# Nanobody mutants against a Neisseria transferrin binding protein-like solute binding protein

Target sequence: MTGEQKSYDFVLGDITPTSGSHAVPTSGTATYSGLSLISNIGGGAWSQGTSRFDVDFGRKTINGIVSTSPYTLNLSGNIDGASFNGDKDGISMKGNFYGPNAAELGGVFKGSAIEGDITNFTGSFGAKKQ

Starting nanobody, numbered sequentially along the chain: QVQLVESGGGLVQAGGSLRLSCAASGFTFSFSSFHWYRQAPGKEREWVAAILPAFDDTHYADSVKGRFTISRDNAKNTVYLQMNSLKPEDTAVYYCNVHPIPRSGRVEDYWGQGTQVTVSS

Predicted structure:
Amino acid sequence: MTGEQKSYDFVLGDITPTSGSHAVPTSGTATYSGLSLISNIGGGAWSQGTSRFDVDFGRKTINGIVSTSPYTLNLSGNIDGASFNGDKDGISMKGNFYGPNAAELGGVFKGSAIEGDITNFTGSFGAKKQ
Amino acid sequence: QVQLVESGGGLVQAGGSLRLSCAASGFTFSFSSFHWYRQAPGKEREWVAAILPAFDDTHYADSVKGRFTISRDNAKNTVYLQMNSLKPEDTAVYYCNVHPIPRSGRVEDYWGQGTQVTVSS
């Protein structure tokens, strides 16, 4: 993970750096909007929907909603450097910030069904700062 | 560009083993979900296994549990399907499928070209 970036310029879409002028913010808040995908684990068609995230860089929290008809799922987690992760209400989430100054975020989530409850599912999201 | 290249298929006797590989490029490997599907002649494509690398989580169809193992090598951007105790009913074209995270307002679904597995009685 060295040498190949000797004349490195910041590439849009790379994981956000944790230091320097384009790093993940350490204060303030931001809202992100974008897309989501969800499917039952075990195949089946993927359903496309939306995502929205509220990020508090000072408190290092991230809260989001993934909406695919007929489902609405709440995601919650904490920021660690350029990454975030969380577990809430049976839903696990992990992701990264991308681009300069956390311009985008994206990640994955999964939930397990307990019979008759939340379906056993996996999904992904990608959102751009508003 | 996302590219998926399957390999490792072939002809094998019942009870034998094969390892399939899916070499992947053009996306963030650790935050994608990877699936193996298979399709026998005249049948619909069926799901076989999934790996969710971010969660170190694997899932299998009932028909292959205990016989097949999905795994990954992040350094090589490769997902594997180790198939043991093969049966004639495992005969199919096996496909690798990936869903990268949707970036910059794009949703994408990628499939490899497939690799043939033939299990003789």

All structures and binding changes described here are computational predictions, not experimental observations.

## 1. R103H

Arg103, in the binder's CDR3, lies against target Gly13 and Tyr98, hydrogen-bonds to the Gly13 backbone and forms a salt bridge with target Glu104. The R103H mutant shows improved predicted binding and becomes the baseline.

His103 only brushes target Phe10 and Val11, while binder Ile101 and Pro102 pick up target Leu12 and Phe10, respectively. The salt bridge is evidently dispensable, and the gain may come from the loop resettling.

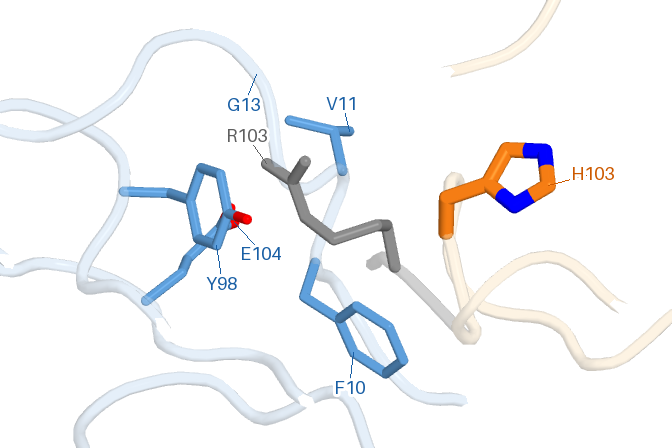
R103H, with the old side chain in gray, the new one in orange, and target Phe10, Val11, Gly13, Tyr98 and Glu104 in blue. In every panel, a dashed line is a polar contact in that particular model; a bond that most other predictions lack is treated as absent in the text.

## 2. P102T

Pro102 of CDR3 rests against target Phe10, Ser124 and Phe125. P102T is predicted to hurt binding and is not kept.

The pose shifts, Thr102 merely grazes Phe10, and binder Ser104 and Gly105 lose their backbone hydrogen bonds to that residue. In this version of the loop, the rigid proline may hold its neighbors in place.

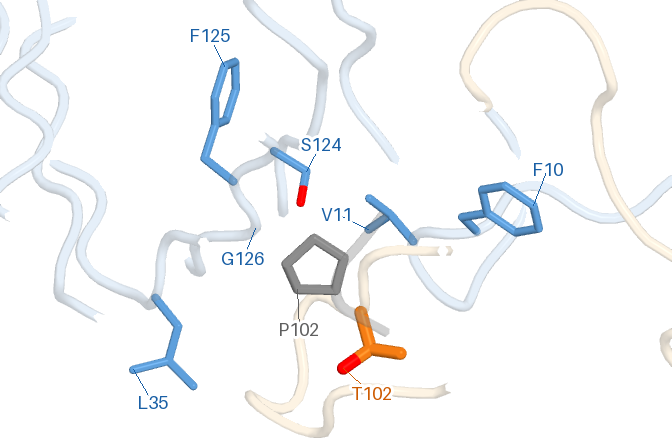
P102T with target Phe10, Ser124 and Phe125.

## 3. P100S

Pro100 of CDR3 makes only marginal contact with target Ser124. Upon P100S, the complex is predicted to form less readily, so the baseline stands.

Ser100 is equally peripheral. Binder His103 gains a hydrogen bond to target Glu104, but Pro102 loses target Phe10, and framework Tyr37 and Trp47 lose target Gly43. The effect is probably indirect, through loop shape.

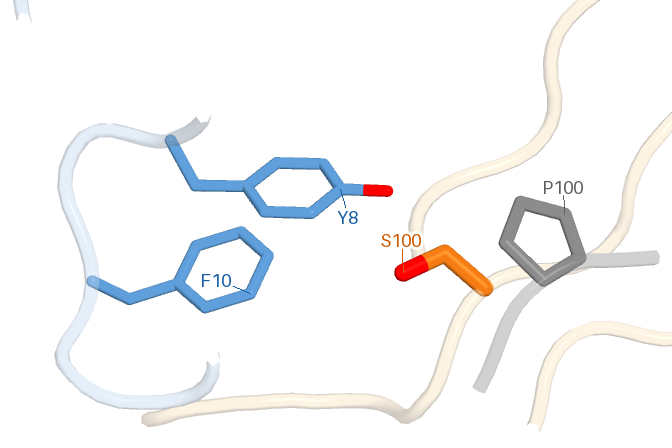
P100S with target Tyr8 and Phe10.

## 4. P53V, P100S and P102T

Pro53 of CDR2 has no persistent target contact, Pro100 skims target Ser124, and Pro102 meets target Phe10, Ser124 and Phe125. The triple mutant shows improved predicted binding, and all three mutations enter the baseline.

Val53 stays off the target, and Ser100 and Thr102 touch it lightly. Binder His99 and Ile101, however, gain hydrophobic contacts with target Leu37 and Leu35, respectively. Both CDR3 mutations were unfavorable alone, so replacing the prolines together may allow a different loop fit. The role of P53V cannot be separated.

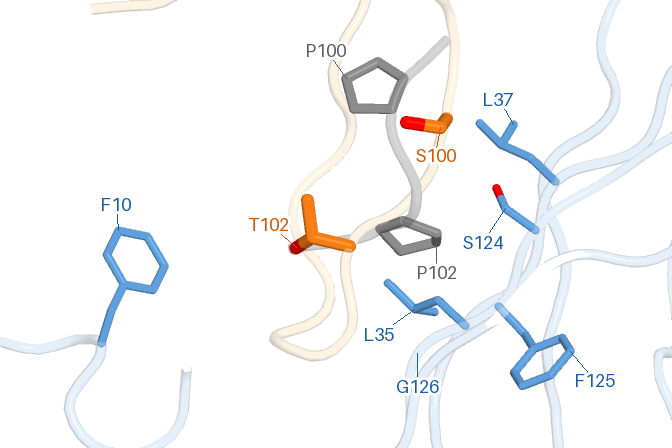
P100S and P102T with target Phe10, Leu35, Leu37, Ser124 and Phe125.

## 5. I101V

Ile101 of CDR3 sits against target Leu35, Ser36, Leu37 and Phe125, with a backbone hydrogen bond to target Ser124. I101V makes essentially no difference to predicted binding and is not adopted here.

Val101 preserves all these interactions, suggesting that either branched hydrophobic side chain fills the patch adequately.

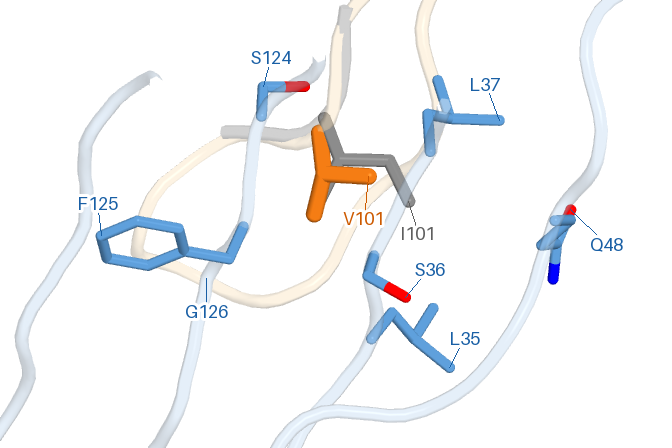
I101V with target Leu35, Ser36, Leu37, Ser124 and Phe125.

## 6. F31M, S100L and R106L

Phe31 of CDR1 covers target Lys94, Gly95, Asn96 and Gly107. In CDR3, Ser100 skims target Leu37 and Ser124, and Arg106 has no lasting contact. With these mutations, the complex is predicted to form less readily, and the baseline is retained.

Met31 holds only Lys94 and Gly95, and neither leucine engages appreciably. Binder Ile101 also loses its backbone hydrogen bond to Ser124, which may contribute to the decline.

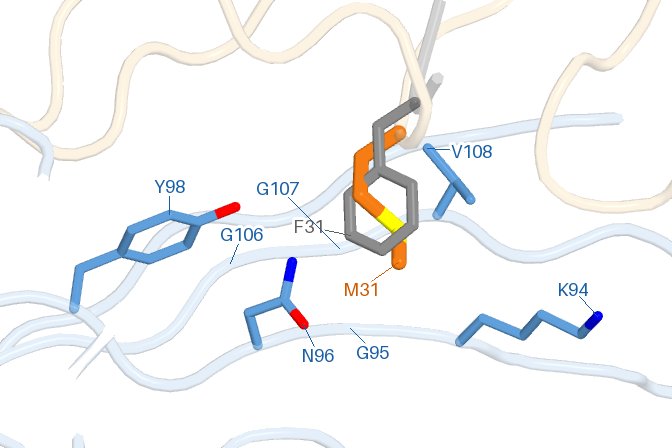
F31M with target Lys94, Gly95, Asn96 and Gly107.

## 7. F31V, S33N, I101V and Y110V

In CDR1, Phe31 covers target Lys94 to Asn96 and Gly107, while Ser33 just reaches target Thr122. Ile101 occupies the target patch around Leu35, and Tyr110 of CDR3 makes no stable contact. The mutant shows improved predicted binding and becomes the baseline.

Asn33 hydrogen-bonds to Thr122, and Val101 adds packing with target Ser124 and Gly126. Val31 touches only lightly and Val110 stays clear, but binder Thr28 gains a hydrogen bond to target Tyr98. The new polar contacts plausibly help, although no single mutation can be credited.

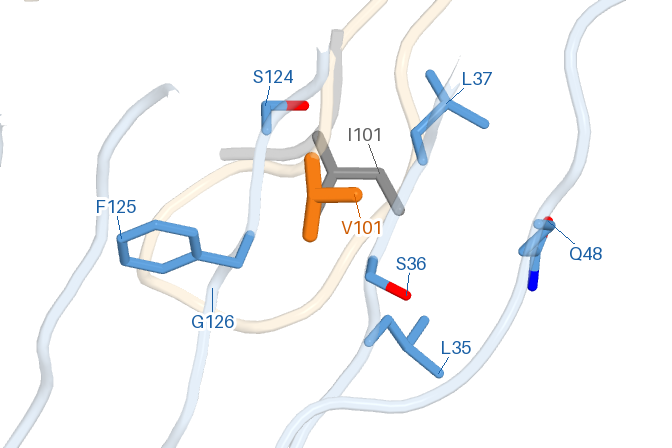
I101V with target Leu35, Leu37, Ser124, Phe125 and Gly126.

## 8. F55I

Phe55 of CDR2 spans two target strands, contacting Ser92, Met93, Lys94, Val108, Phe109 and Lys110. F55I is predicted to hurt binding severely and is discarded.

Ile55 reaches only the lysines. The pose shifts, and binder Thr28 and Asn33 lose their hydrogen bonds. A broad aromatic face probably covers this surface in a way that a branched aliphatic group cannot.

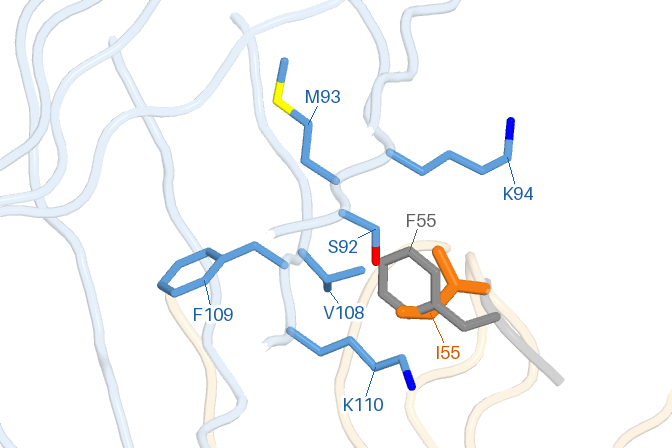
F55I with target Ser92 to Lys94 and Val108 to Lys110.

## 9. N33S, D57L, H103P and V107P

Binder Asn33 hydrogen-bonds to target Thr122, and Asp57 of CDR2 forms a salt bridge with target Lys110. In this baseline, His103 contacts target Gly13 and Tyr98 and hydrogen-bonds to Glu104, while Val107 of CDR3 meets target Leu37 and Gln48. Upon mutation, the complex is predicted to form far less readily, so the baseline stands.

Pro103 gains a backbone hydrogen bond with target Ala127, and Pro107 moves to target Leu35. These apparently cannot offset the loss of the side-chain hydrogen bonds and the salt bridge.

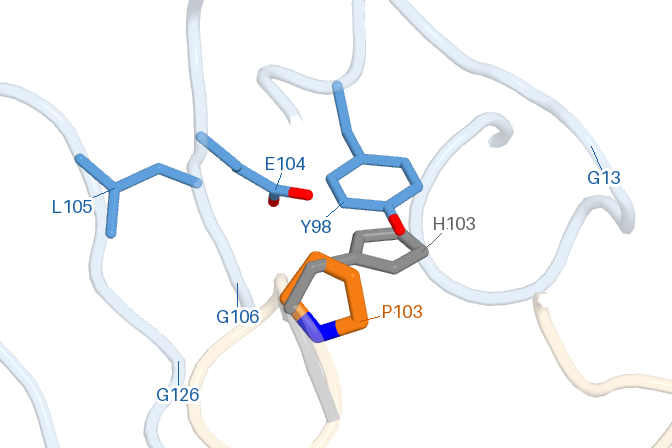
H103P with target Gly13, Tyr98 and Glu104.

## 10. T28D, L52I and D57S

Thr28 of CDR1 hydrogen-bonds to target Tyr98, Leu52 of CDR2 contacts target Lys110 and Thr122, and Asp57 pairs with Lys110. The mutant shows reduced predicted binding and is set aside.

Asp28 hydrogen-bonds to both target Asn96 and Tyr98, and Ile52 keeps the leucine's partners. Ser57 still touches Lys110 but has no charge to pair with it, a likely though unisolated cause.

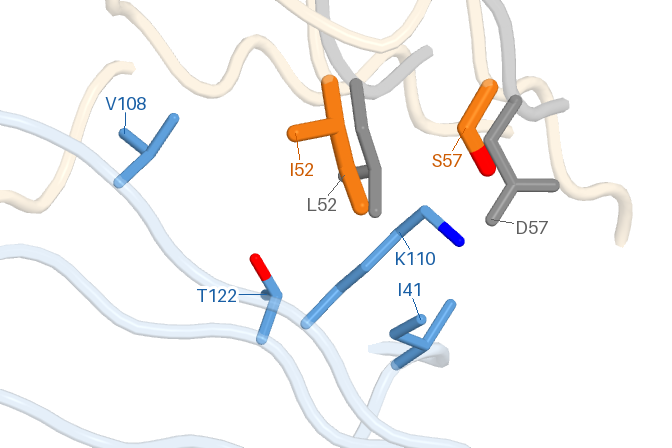
L52I and D57S with target Ile41, Val108, Lys110 and Thr122.

## 11. V31F, H99L, S100A and H103P

Binder Val31 and Ser100 touch the target lightly. His99 of CDR3 contacts target Leu37 and Trp46, hydrogen-bonding to the latter, and His103 hydrogen-bonds to target Glu104. This combination is predicted to hurt binding and is not kept.

Phe31 regains target Lys94 to Asn96, and Ala100 stays peripheral. Leu99 and Pro103 still pack but lack the histidines' hydrogen bonds, and binder Thr28 loses its bond to target Tyr98. Nonpolar contact seems a poor substitute for these interactions.

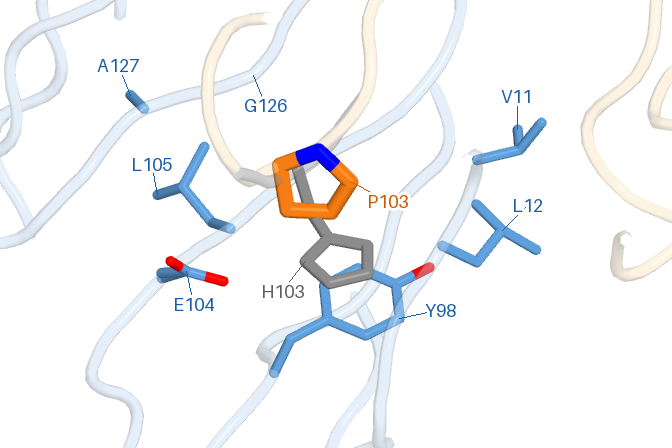
H103P with target Leu12, Tyr98 and Glu104.

## 12. H103W

Binder His103 lies by target Gly13 and Tyr98 and hydrogen-bonds to Glu104. Upon H103W, the complex is predicted to form less readily, and the baseline is unchanged.

Trp103 touches Tyr98 and Glu104 but loses Gly13 and the hydrogen bond. Together with the earlier gain over arginine, this suggests that a compact polar ring fits best.

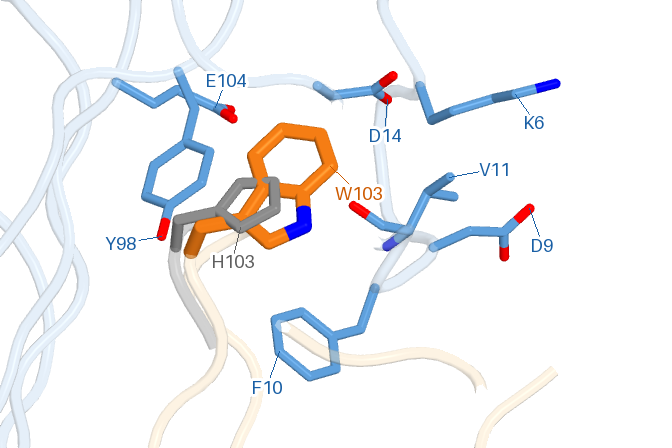
H103W with target Phe10, Val11, Tyr98 and Glu104.

## 13. T28P, A54G and F55Y

Binder Thr28 hydrogen-bonds to target Tyr98. Ala54 of CDR2 contacts target Lys94 and bonds to it through the backbone, while Phe55 spans the adjacent strands. The mutant shows greatly reduced predicted binding and is discarded.

Pro28 loses the hydrogen bond, and Gly54 keeps only its backbone bond. Tyr55 hydrogen-bonds to target Ser92 but gives up Met93 and Phe109. Its hydroxyl may displace the ring, though the other mutations could equally be responsible.

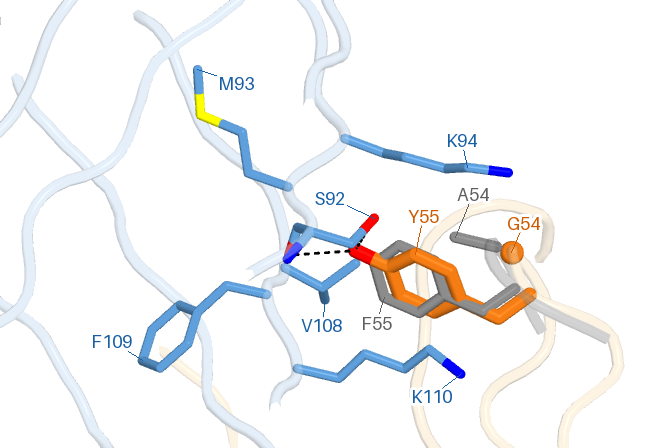
A54G and F55Y with target Ser92, Met93, Lys94 and Phe109.

## 14. D57S, H99A and S104G

Binder Asp57 pairs with target Lys110, His99 engages target Leu37 and Trp46, and Ser104 of CDR3 grazes target Glu104 and Lys128. These mutations are predicted to hurt binding and are not carried forward.

Ser57 disengages, Ala99 scarcely reaches its neighbors, and Gly104 remains marginal. Losing the salt bridge and the Trp46 hydrogen bond probably explains the decline.

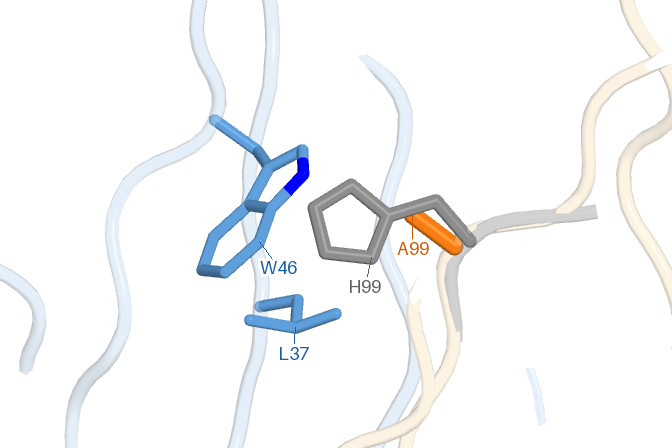
H99A with target Leu37 and Trp46.

## 15. F55W

Binder Phe55 covers target Ser92 to Lys94 and Val108 to Lys110. Upon F55W, the complex is predicted to form about as readily, so phenylalanine stays.

Trp55 covers the same residues, although binder Asp57 loses its packing against Lys110. The site appears to accept a larger aromatic face without rewarding it.

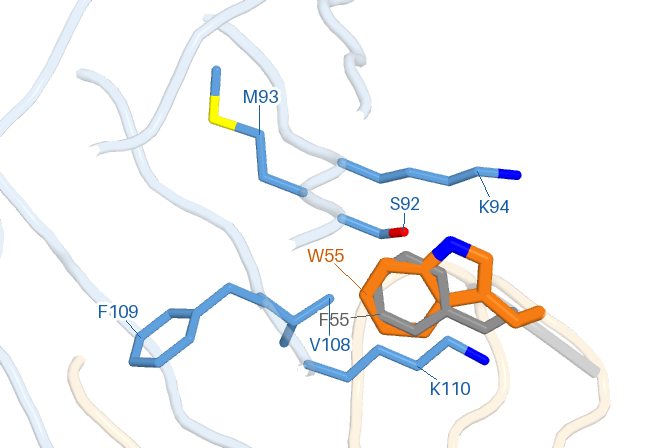
F55W with target Ser92 to Lys94 and Val108 to Lys110.

## 16. N33L, G105I and V107Y

Binder Asn33 hydrogen-bonds to target Thr122. In CDR3, Gly105 skims target Leu35 and Gly126, and Val107 contacts target Leu37 and Gln48. The mutant shows reduced predicted binding and is not kept.

Ile105 packs against target Gly34, Leu35, Ala127 and Lys128, and Tyr107 hydrogen-bonds to the backbone of target Ser36 and Gly49. However, Leu33 cannot bond to Thr122, binder His99 loses its bond to target Trp46, and Val101 loses some packing. The added bulk may lift CDR3 from its seat.

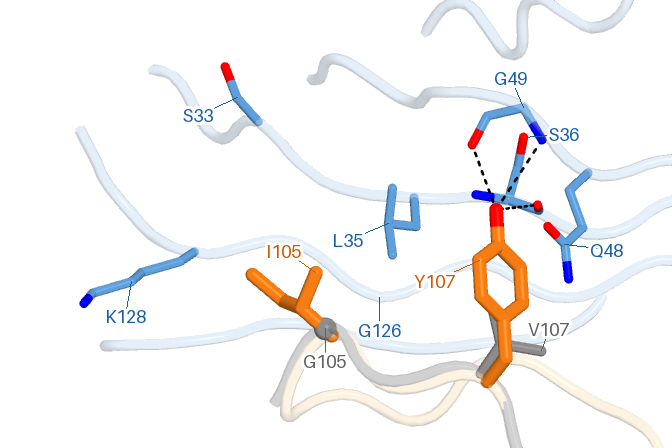
G105I and V107Y with target Leu35, Ser36, Gln48, Gly49 and Lys128.

## 17. H99L, V101I, H103P and V107P

Within CDR3, His99, Val101 and His103 hydrogen-bond to target Trp46, Ser124 and Glu104, respectively, and Val107 meets target Leu37 and Gln48. This set is predicted to hurt binding severely, leaving the baseline in place.

Leu99, Ile101 and Pro107 retain much of the packing, but those hydrogen bonds disappear and Pro103 moves to target Ser7. Isoleucine was tolerated at 101 earlier, so the lost histidines and new prolines are likelier causes.

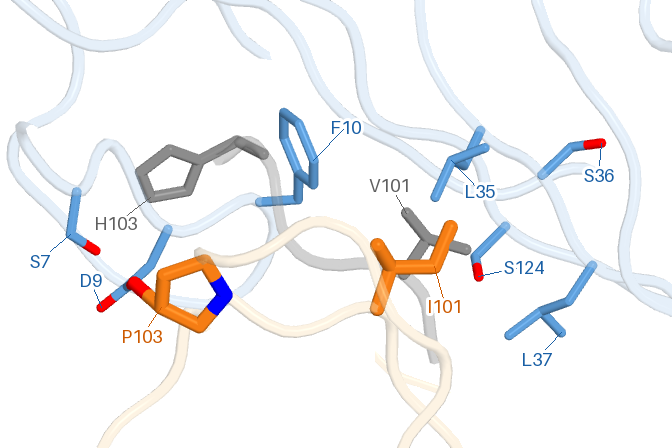
V101I and H103P with target Ser7, Phe10, Leu35, Leu37 and Ser124.

## 18. V31E, F55D, H99Y and G105H

Binder Val31 and Gly105 touch the target lightly, whereas Phe55 spans the strands around target Lys94 and Lys110, and His99 hydrogen-bonds to target Trp46. With these mutations, the complex is predicted to form far less readily, and the baseline stands.

No reliable binding arrangement emerges, so contacts cannot explain the result. Loss of the ring at 55 is a plausible contributor, given the behavior of F55I.

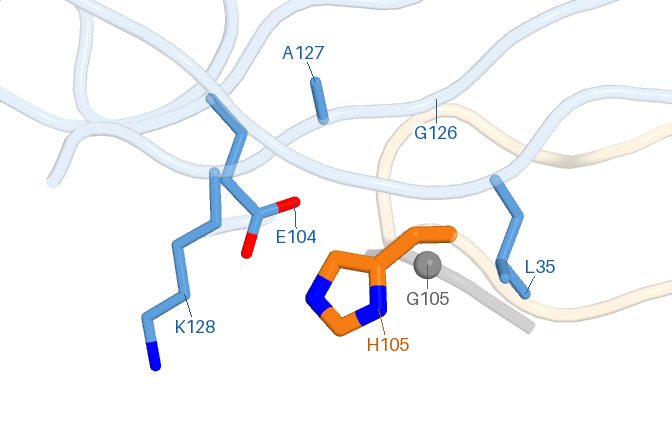
G105H with target Leu35, Glu104, Gly126, Ala127 and Lys128.

## Final design and target preferences

The best design is mutant 7, which carries F31V, S33N, P53V, P100S, I101V, P102T, R103H and Y110V. It is predicted to bind far better than the starting nanobody, and its interface is modelled with confidence.

Final sequence: QVQLVESGGGLVQAGGSLRLSCAASGFTFSVSNFHWYRQAPGKEREWVAAILVAFDDTHYADSVKGRFTISRDNAKNTVYLQMNSLKPEDTAVYYCNVHSVTHSGRVEDVWGQGTQVTVSS

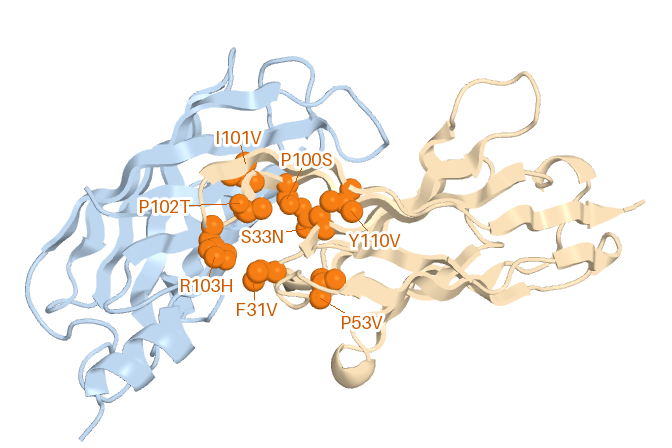
The final complex, with the target in pale blue, the binder in pale orange and side chains that differ from the start as orange spheres.

The predictions favor two hydrophobic anchors on the target's strands. Binder position 55 needs an aromatic face, phenylalanine or tryptophan, between target Lys94 and Lys110. Position 101 suits valine or isoleucine against target Leu35, Leu37 and Phe125, with its backbone bonded to Ser124. Binder Leu52, Ala54 and Val107 add packing, while Tyr37, Trp47 and His59 meet the target loop from Ile41 to Gly43.

Around these anchors, the predictions favor polar side chains with specific partners: binder Thr28 with target Tyr98, Asn33 with Thr122, Asp57 with Lys110, His99 with Trp46 and His103 with Glu104. Apart from position 103, this evidence comes from combined mutations.

The predictions disfavor losing the ring at 55 and placing tryptophan at 103. They also go against combinations that strip the polar partners, put proline at 103 or 107, or add bulk at 105 and 107. Extra contacts alone do not ensure better predicted binding, and the prolines at 100 and 102 are favorably replaced only together, alongside P53V.